# Minibinder mutants at the interface with Vibrio NinB

The target is the NinB protein from an unclassified Vibrio.

Target sequence: MSGHPHQIPSYMPEQRTYPHGQDSNRPQMSRKERAAIQIKAITNAATQIELGETKDEIPTLTFEQTCIKVVLGKRQGDWNKKIIFQLSPDTELQQLIDFLTHRIHENELCFKYHGKDNNKSMRLTKNEDGSVMLGLSEGQKRHNGVLQPTKVSQLLILAYKAYGGRFNLSMVDTISVLNKSPISEKPKK

Starting binder sequence: SSSSSFSMGNLLSAESQEEARAQFAKYSPAERRKFRAVLRKWAAEFGQSVKEAFPNLEALFQED

All structures and binding outcomes described here are computational predictions, and none comes from an assay.

## Helix 1 and the C-terminal loop

Predicted affinity following the binder edit F54N is lower than that of the starting design, which serves as the initial reference. F54 lies in the loop after helix 3 and rests against target M133 and N144, whereas the smaller, polar asparagine lies against target N44 instead. Binder L39 also loses contact with M133. New hydrogen bonds, from binder Q48 to target N144 and from the binder A53 backbone to target N44, apparently do not make up for the lost nonpolar cover over the methionine. The reference keeps F54.

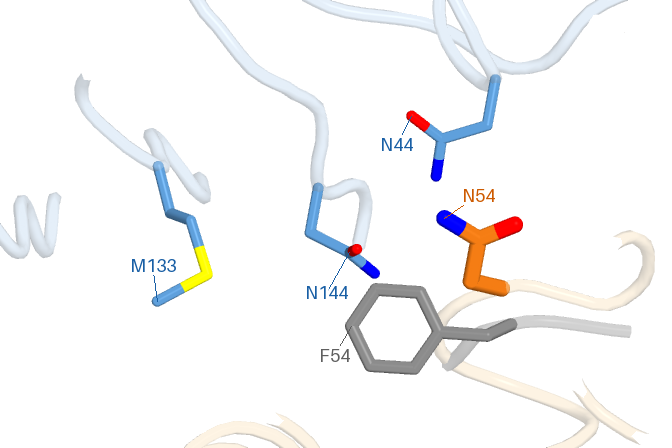
Binder edit F54N with target N44, M133 and N144, showing the old side chain in gray, the new one in orange and the target residues in blue. Throughout, dashed lines are the polar contacts of just the one model drawn; the text counts only contacts that most of the models share.

In silico, S13T should lower affinity for the target. In helix 1, S13 only grazes target T43, V146 and Q148, while threonine, with its extra methyl group, settles against T43 and Q148. This closer contact does not explain the loss. One possibility is that the β-branched threonine suits this helical position less well. S13 is retained.

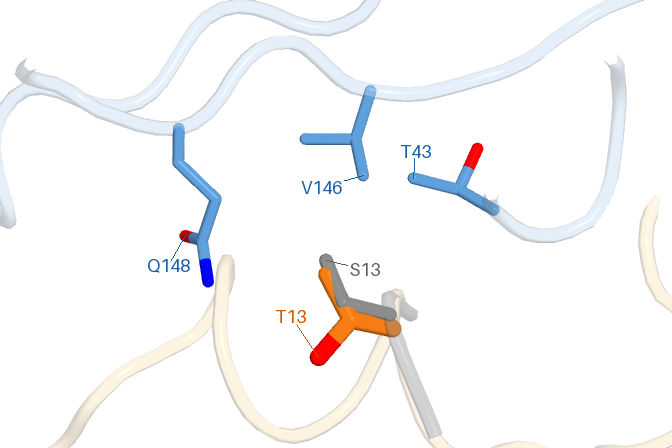
Binder edit S13T with target T43, V146 and Q148.

The L12F mutant probably binds far more weakly than the reference. L12, also in helix 1, fits against the nonpolar side chains of target M133 and V146 and shares a backbone hydrogen bond with target N44. With phenylalanine here, no reliable bound arrangement is predicted, so the new contacts cannot be described. A plausible inference is that the site cannot accommodate a large, rigid ring. The edit is discarded.

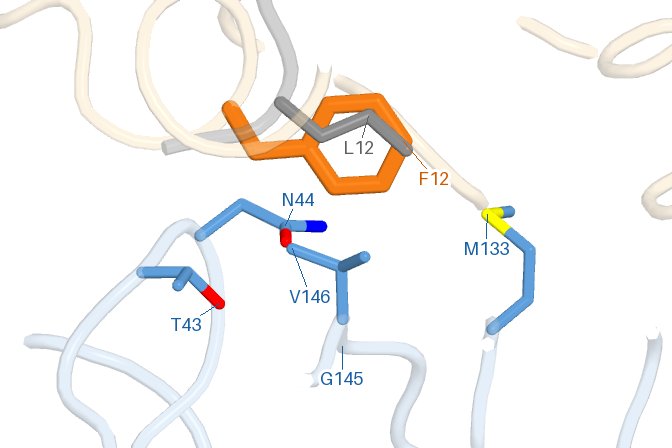
Binder edit L12F with target T43, N44, M133, G145 and V146.

## The surface around target M133 and V146

For binding to the target, L39I is predicted to be beneficial. Leucine and isoleucine at this helix 3 position both touch target M133, so the contact changes in shape but stays hydrophobic. Elsewhere, binder Q48 gains a hydrogen bond to target N144, the binder A53 backbone gains one to target N44, and binder F54 extends to N44, while binder W42 stops packing against N144.

Moving the side-chain branch closer to the backbone may let helix 3 and the following loop seat better. The new hydrogen bonds are not a sufficient explanation, since they also appear in F54N. The L39I mutant becomes the reference.

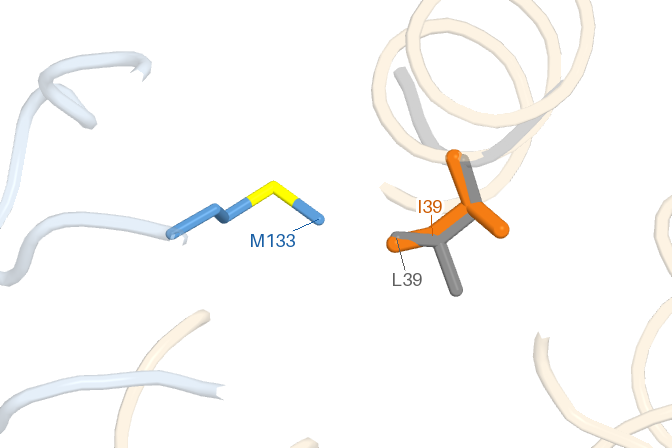
Binder edit L39I with target M133.

The computed effect of G9L on binding is neutral. G9, in helix 1, forms backbone hydrogen bonds to target D129 and S131. Leucine keeps the bond to D129 and lays its side chain against target S131, V146 and Q148. However, the bond to S131 disappears, as do those from binder S7 to D129, binder N10 to Q148 and the binder A53 backbone to target N44. The added packing may roughly offset these polar losses. G9 stays in the reference.

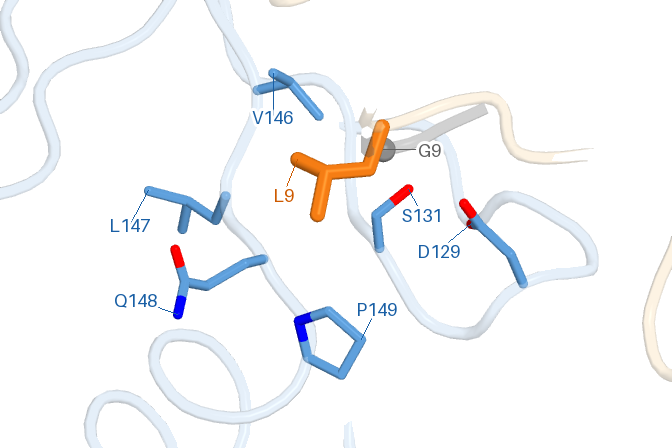
Binder edit G9L with target D129, S131, V146, L147, Q148 and P149.

Modelled affinity following L12I turns out higher. Isoleucine lies against target M133 and V146 just as leucine does, and the only other changes are losses, with binder A53 and F54 giving up their contacts to target N44. The contacts therefore do not account for the gain. Taken with L12F, the result suggests that this site is sensitive to shape and prefers a compact aliphatic group. L12I is carried forward alongside L39I in the new reference.

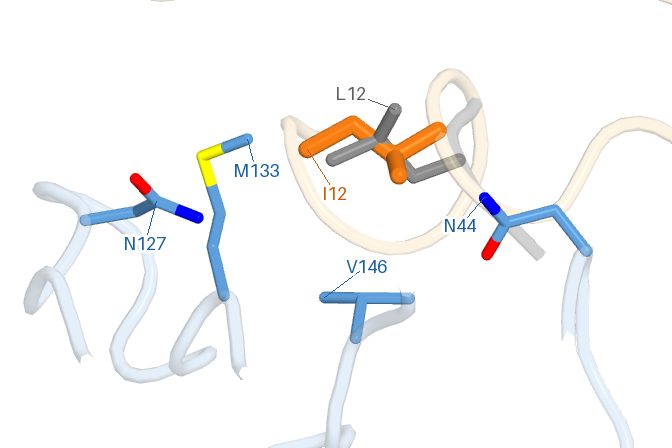
Binder edit L12I with target N44, N127, M133 and V146.

## Helix 3 across the target strands

In silico, K41R should leave affinity for the target essentially unaltered. K41, in helix 3, forms a salt bridge with target E108, and arginine preserves it. Binder E45 no longer sits close to the like-charged E108, but this brings no evident benefit. Either positively charged side chain seems an adequate partner for the target glutamate, and the reference keeps K41.

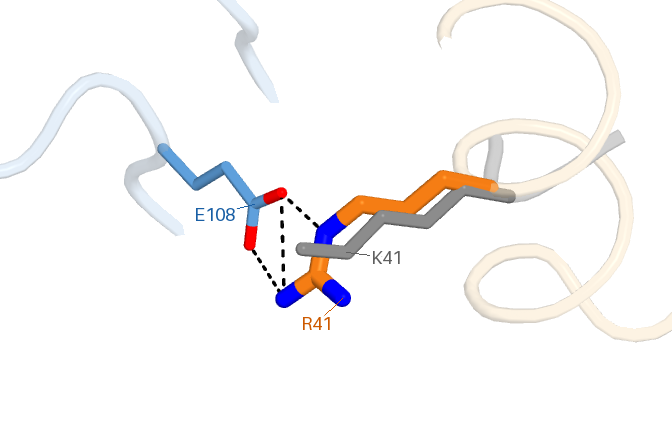
Binder edit K41R with target E108.

The E45Q mutant is probably indistinguishable from the reference in binding. One helical turn beyond K41, E45 lies along target R123 and forms a salt bridge with it, but it is also near the negative charge of target E108. Neutral glutamine still lies along R123 and now hydrogen-bonds to E108. The mutant thus gives up both an attraction and a repulsion, which may cancel or may each matter little. E45 is retained.

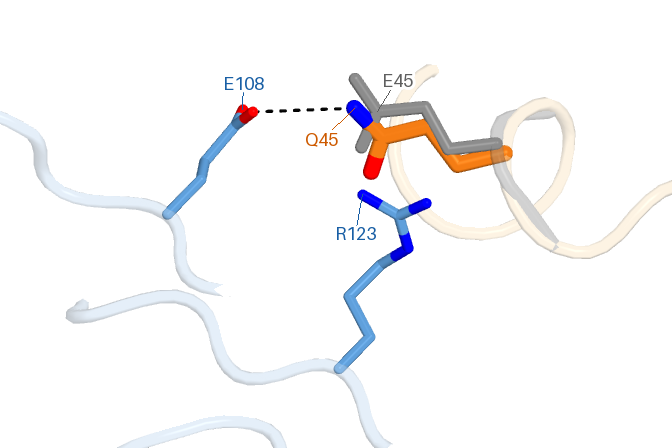
Binder edit E45Q with target E108 and R123.

For binding to the target, W42Y is predicted to be strongly detrimental. From helix 3, W42 spreads its indole over two stretches of target strand, R123–T125 and M133–G135, and hydrogen-bonds to target N144. Tyrosine keeps a hydrogen bond to N144 and touches T125, M133 and N144, but no longer covers R123, L124, L134 or G135.

The salt bridges from binder E15 to target R75 and from binder K41 to target E108 are also lost, along with the packing of binder K34 on target E128, although the binder A53 backbone regains its bond to target N44. Because glycine has no side chain, G135 probably leaves a flat opening that the broad indole fills and the smaller ring cannot. W42 remains in the reference.

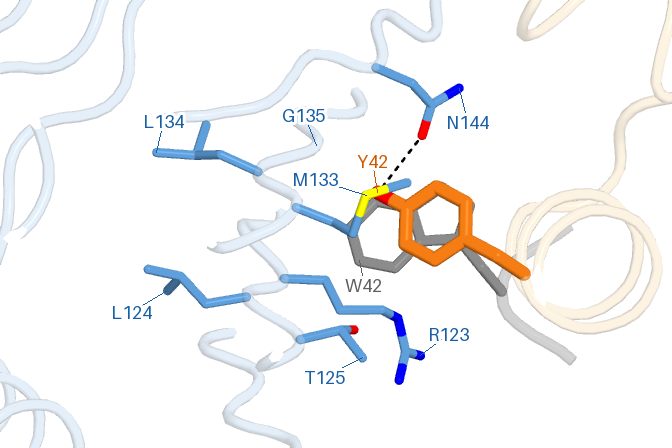
Binder edit W42Y with target R123, L124, T125, M133, L134, G135 and N144.

## Position 54 and the polar contacts

The modelled effect of F54L is unfavorable for binding. Where the phenyl ring in this loop lies firmly against target M133 and N144, leucine makes only glancing contact with them and with target N44. Since both a polar and an aliphatic replacement fare worse, hydrophobic character alone seems insufficient, and the reach and flat face of the ring probably matter. The edit is not adopted.

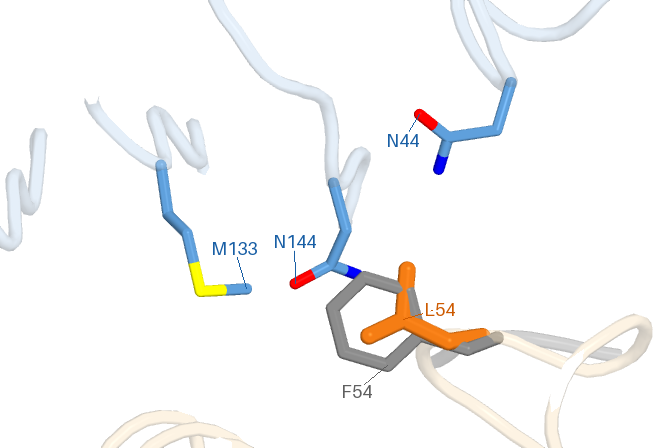
Binder edit F54L with target N44, M133 and N144.

Computed affinity following K41M is lower. Methionine resembles lysine in length and flexibility but has no charge, so the salt bridge to target E108 is lost and no stable contact replaces it. Together with the tolerance of arginine, this points to positive charge as the useful property at binder position 41. The reference is unchanged.

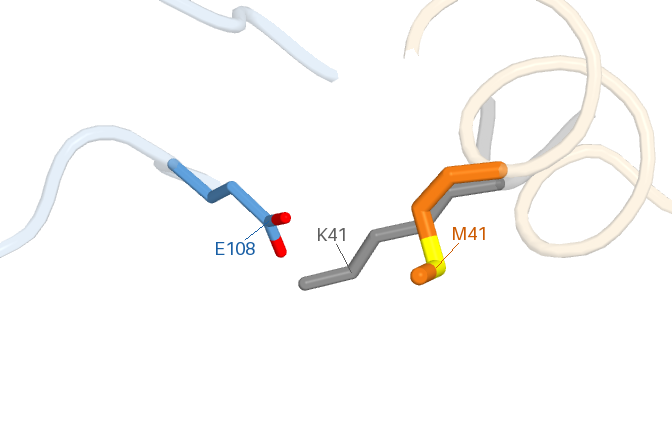
Binder edit K41M with target E108.

In silico, N10D should make no appreciable difference to affinity. N10, in helix 1, hydrogen-bonds to target Q148, and the similarly sized aspartate does the same. A glutamine amide can donate a hydrogen bond to either side chain, which may be why the added negative charge is tolerated. N10 is kept.

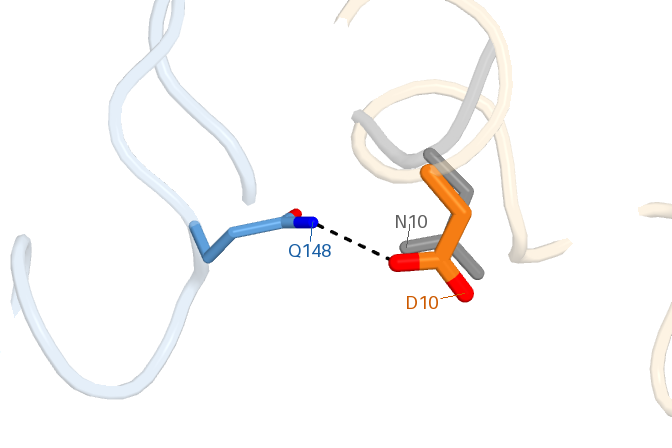
Binder edit N10D with target Q148.

The E45D mutant probably binds about as well as the reference. The shorter aspartate still rests against target R123 and remains near the like-charged target E108, but it does not form the salt bridge that glutamate makes with R123. Here the bridge is lost without relief of the repulsion, yet no clear penalty follows. With E45Q, this suggests that the bridge contributes little. The reference keeps E45.

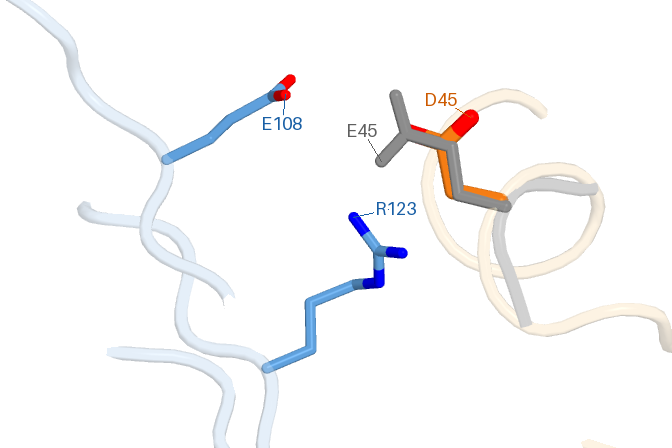
Binder edit E45D with target E108 and R123.

## The aromatic positions of helix 3

For binding to the target, W42I is expected to be highly detrimental. The modelling gives no trustworthy placement of this mutant on the target. Isoleucine is much smaller than tryptophan, so it is unlikely to span target R123–T125 and M133–G135, and its side chain cannot hydrogen-bond to target N144. As with tyrosine, the likely problem is loss of the broad indole surface. W42 is retained.

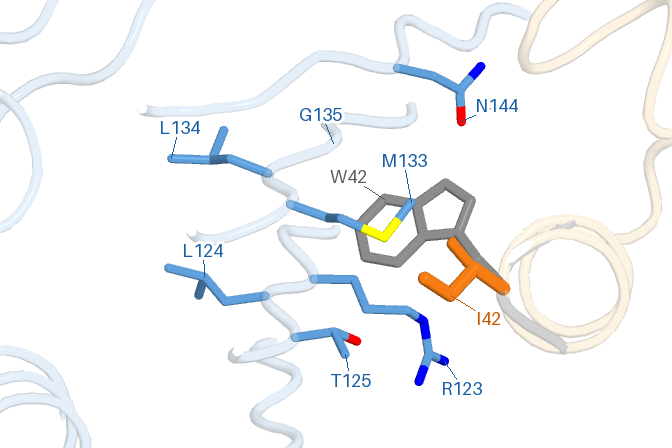
Binder edit W42I, with the mutant laid onto the earlier design's pose, beside target R123, L124, T125, M133, L134, G135 and N144.

The predicted effect of F46M is favorable for binding. F46, a turn beyond W42, lies against target R123, G135, L136, R142 and N144, and its backbone hydrogen-bonds to R142. Methionine keeps that bond and the packing on R123, G135 and R142, but leaves L136 and N144. Contact with the target shrinks, so its extent does not explain the improvement. A flexible side chain may fit between the two arginines with less strain than a rigid ring. F46M is carried forward.

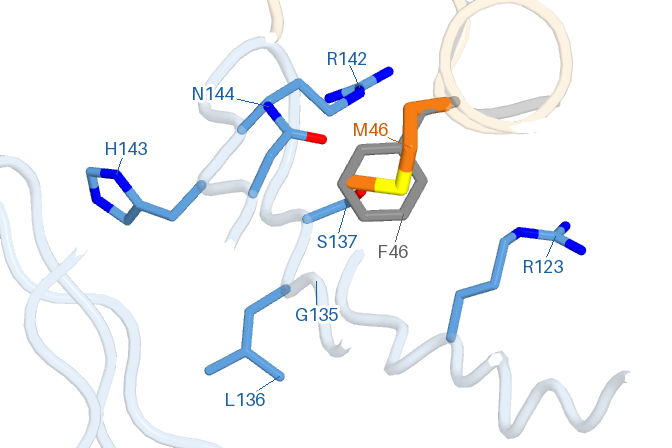
Binder edit F46M with target R123, G135, L136, S137, R142, H143 and N144.

## The resulting complex

The best design combines L12I, L39I and F46M. Its predicted binding is far better than that of the starting design, and its interface is modelled with confidence.

Final binder sequence: SSSSSFSMGNLISAESQEEARAQFAKYSPAERRKFRAVIRKWAAEMGQSVKEAFPNLEALFQED

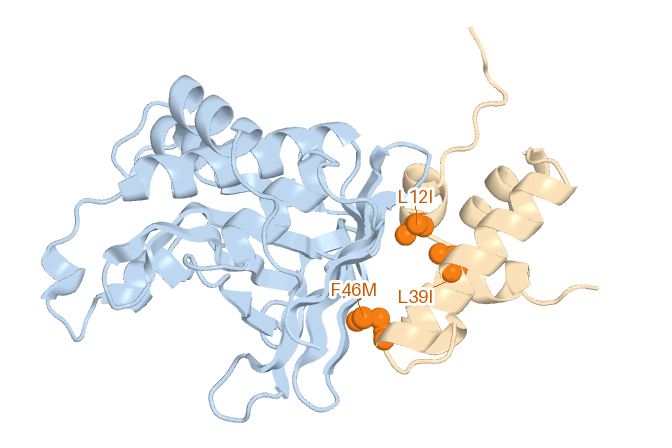
The whole final complex, with the target in pale blue, the binder in pale orange and the side chains that differ from the start as orange spheres.

## What NinB asks of a binder

The predictions favor a hydrophobic core on the target strands around M133 and G135. Binder position 42 calls for tryptophan, which spans this surface and hydrogen-bonds to target N144. Position 12 needs a compact aliphatic side chain against target M133 and V146, preferably isoleucine, and position 54 does best with phenylalanine against M133 and N144. Methionine is preferred to phenylalanine at position 46, beside target R123 and R142. Isoleucine is preferred to leucine at position 39, perhaps indirectly, since it is not among the direct contacts in the final model.

Around this core, the predictions favor lysine or arginine at binder position 41, opposite target E108. Position 45 accepts glutamate, glutamine or aspartate, position 10 accepts asparagine or aspartate, and position 9 accepts glycine or leucine. The final model also pairs binder E15 with target R75 and binder K34 with target E128, although neither binder position is varied.

The predictions disfavor smaller side chains at binder positions 42 and 54, phenylalanine at 12, threonine at 13 and loss of charge at 41. On this surface, the shape of a side chain appears to be a better guide to predicted affinity than how much of the target it touches.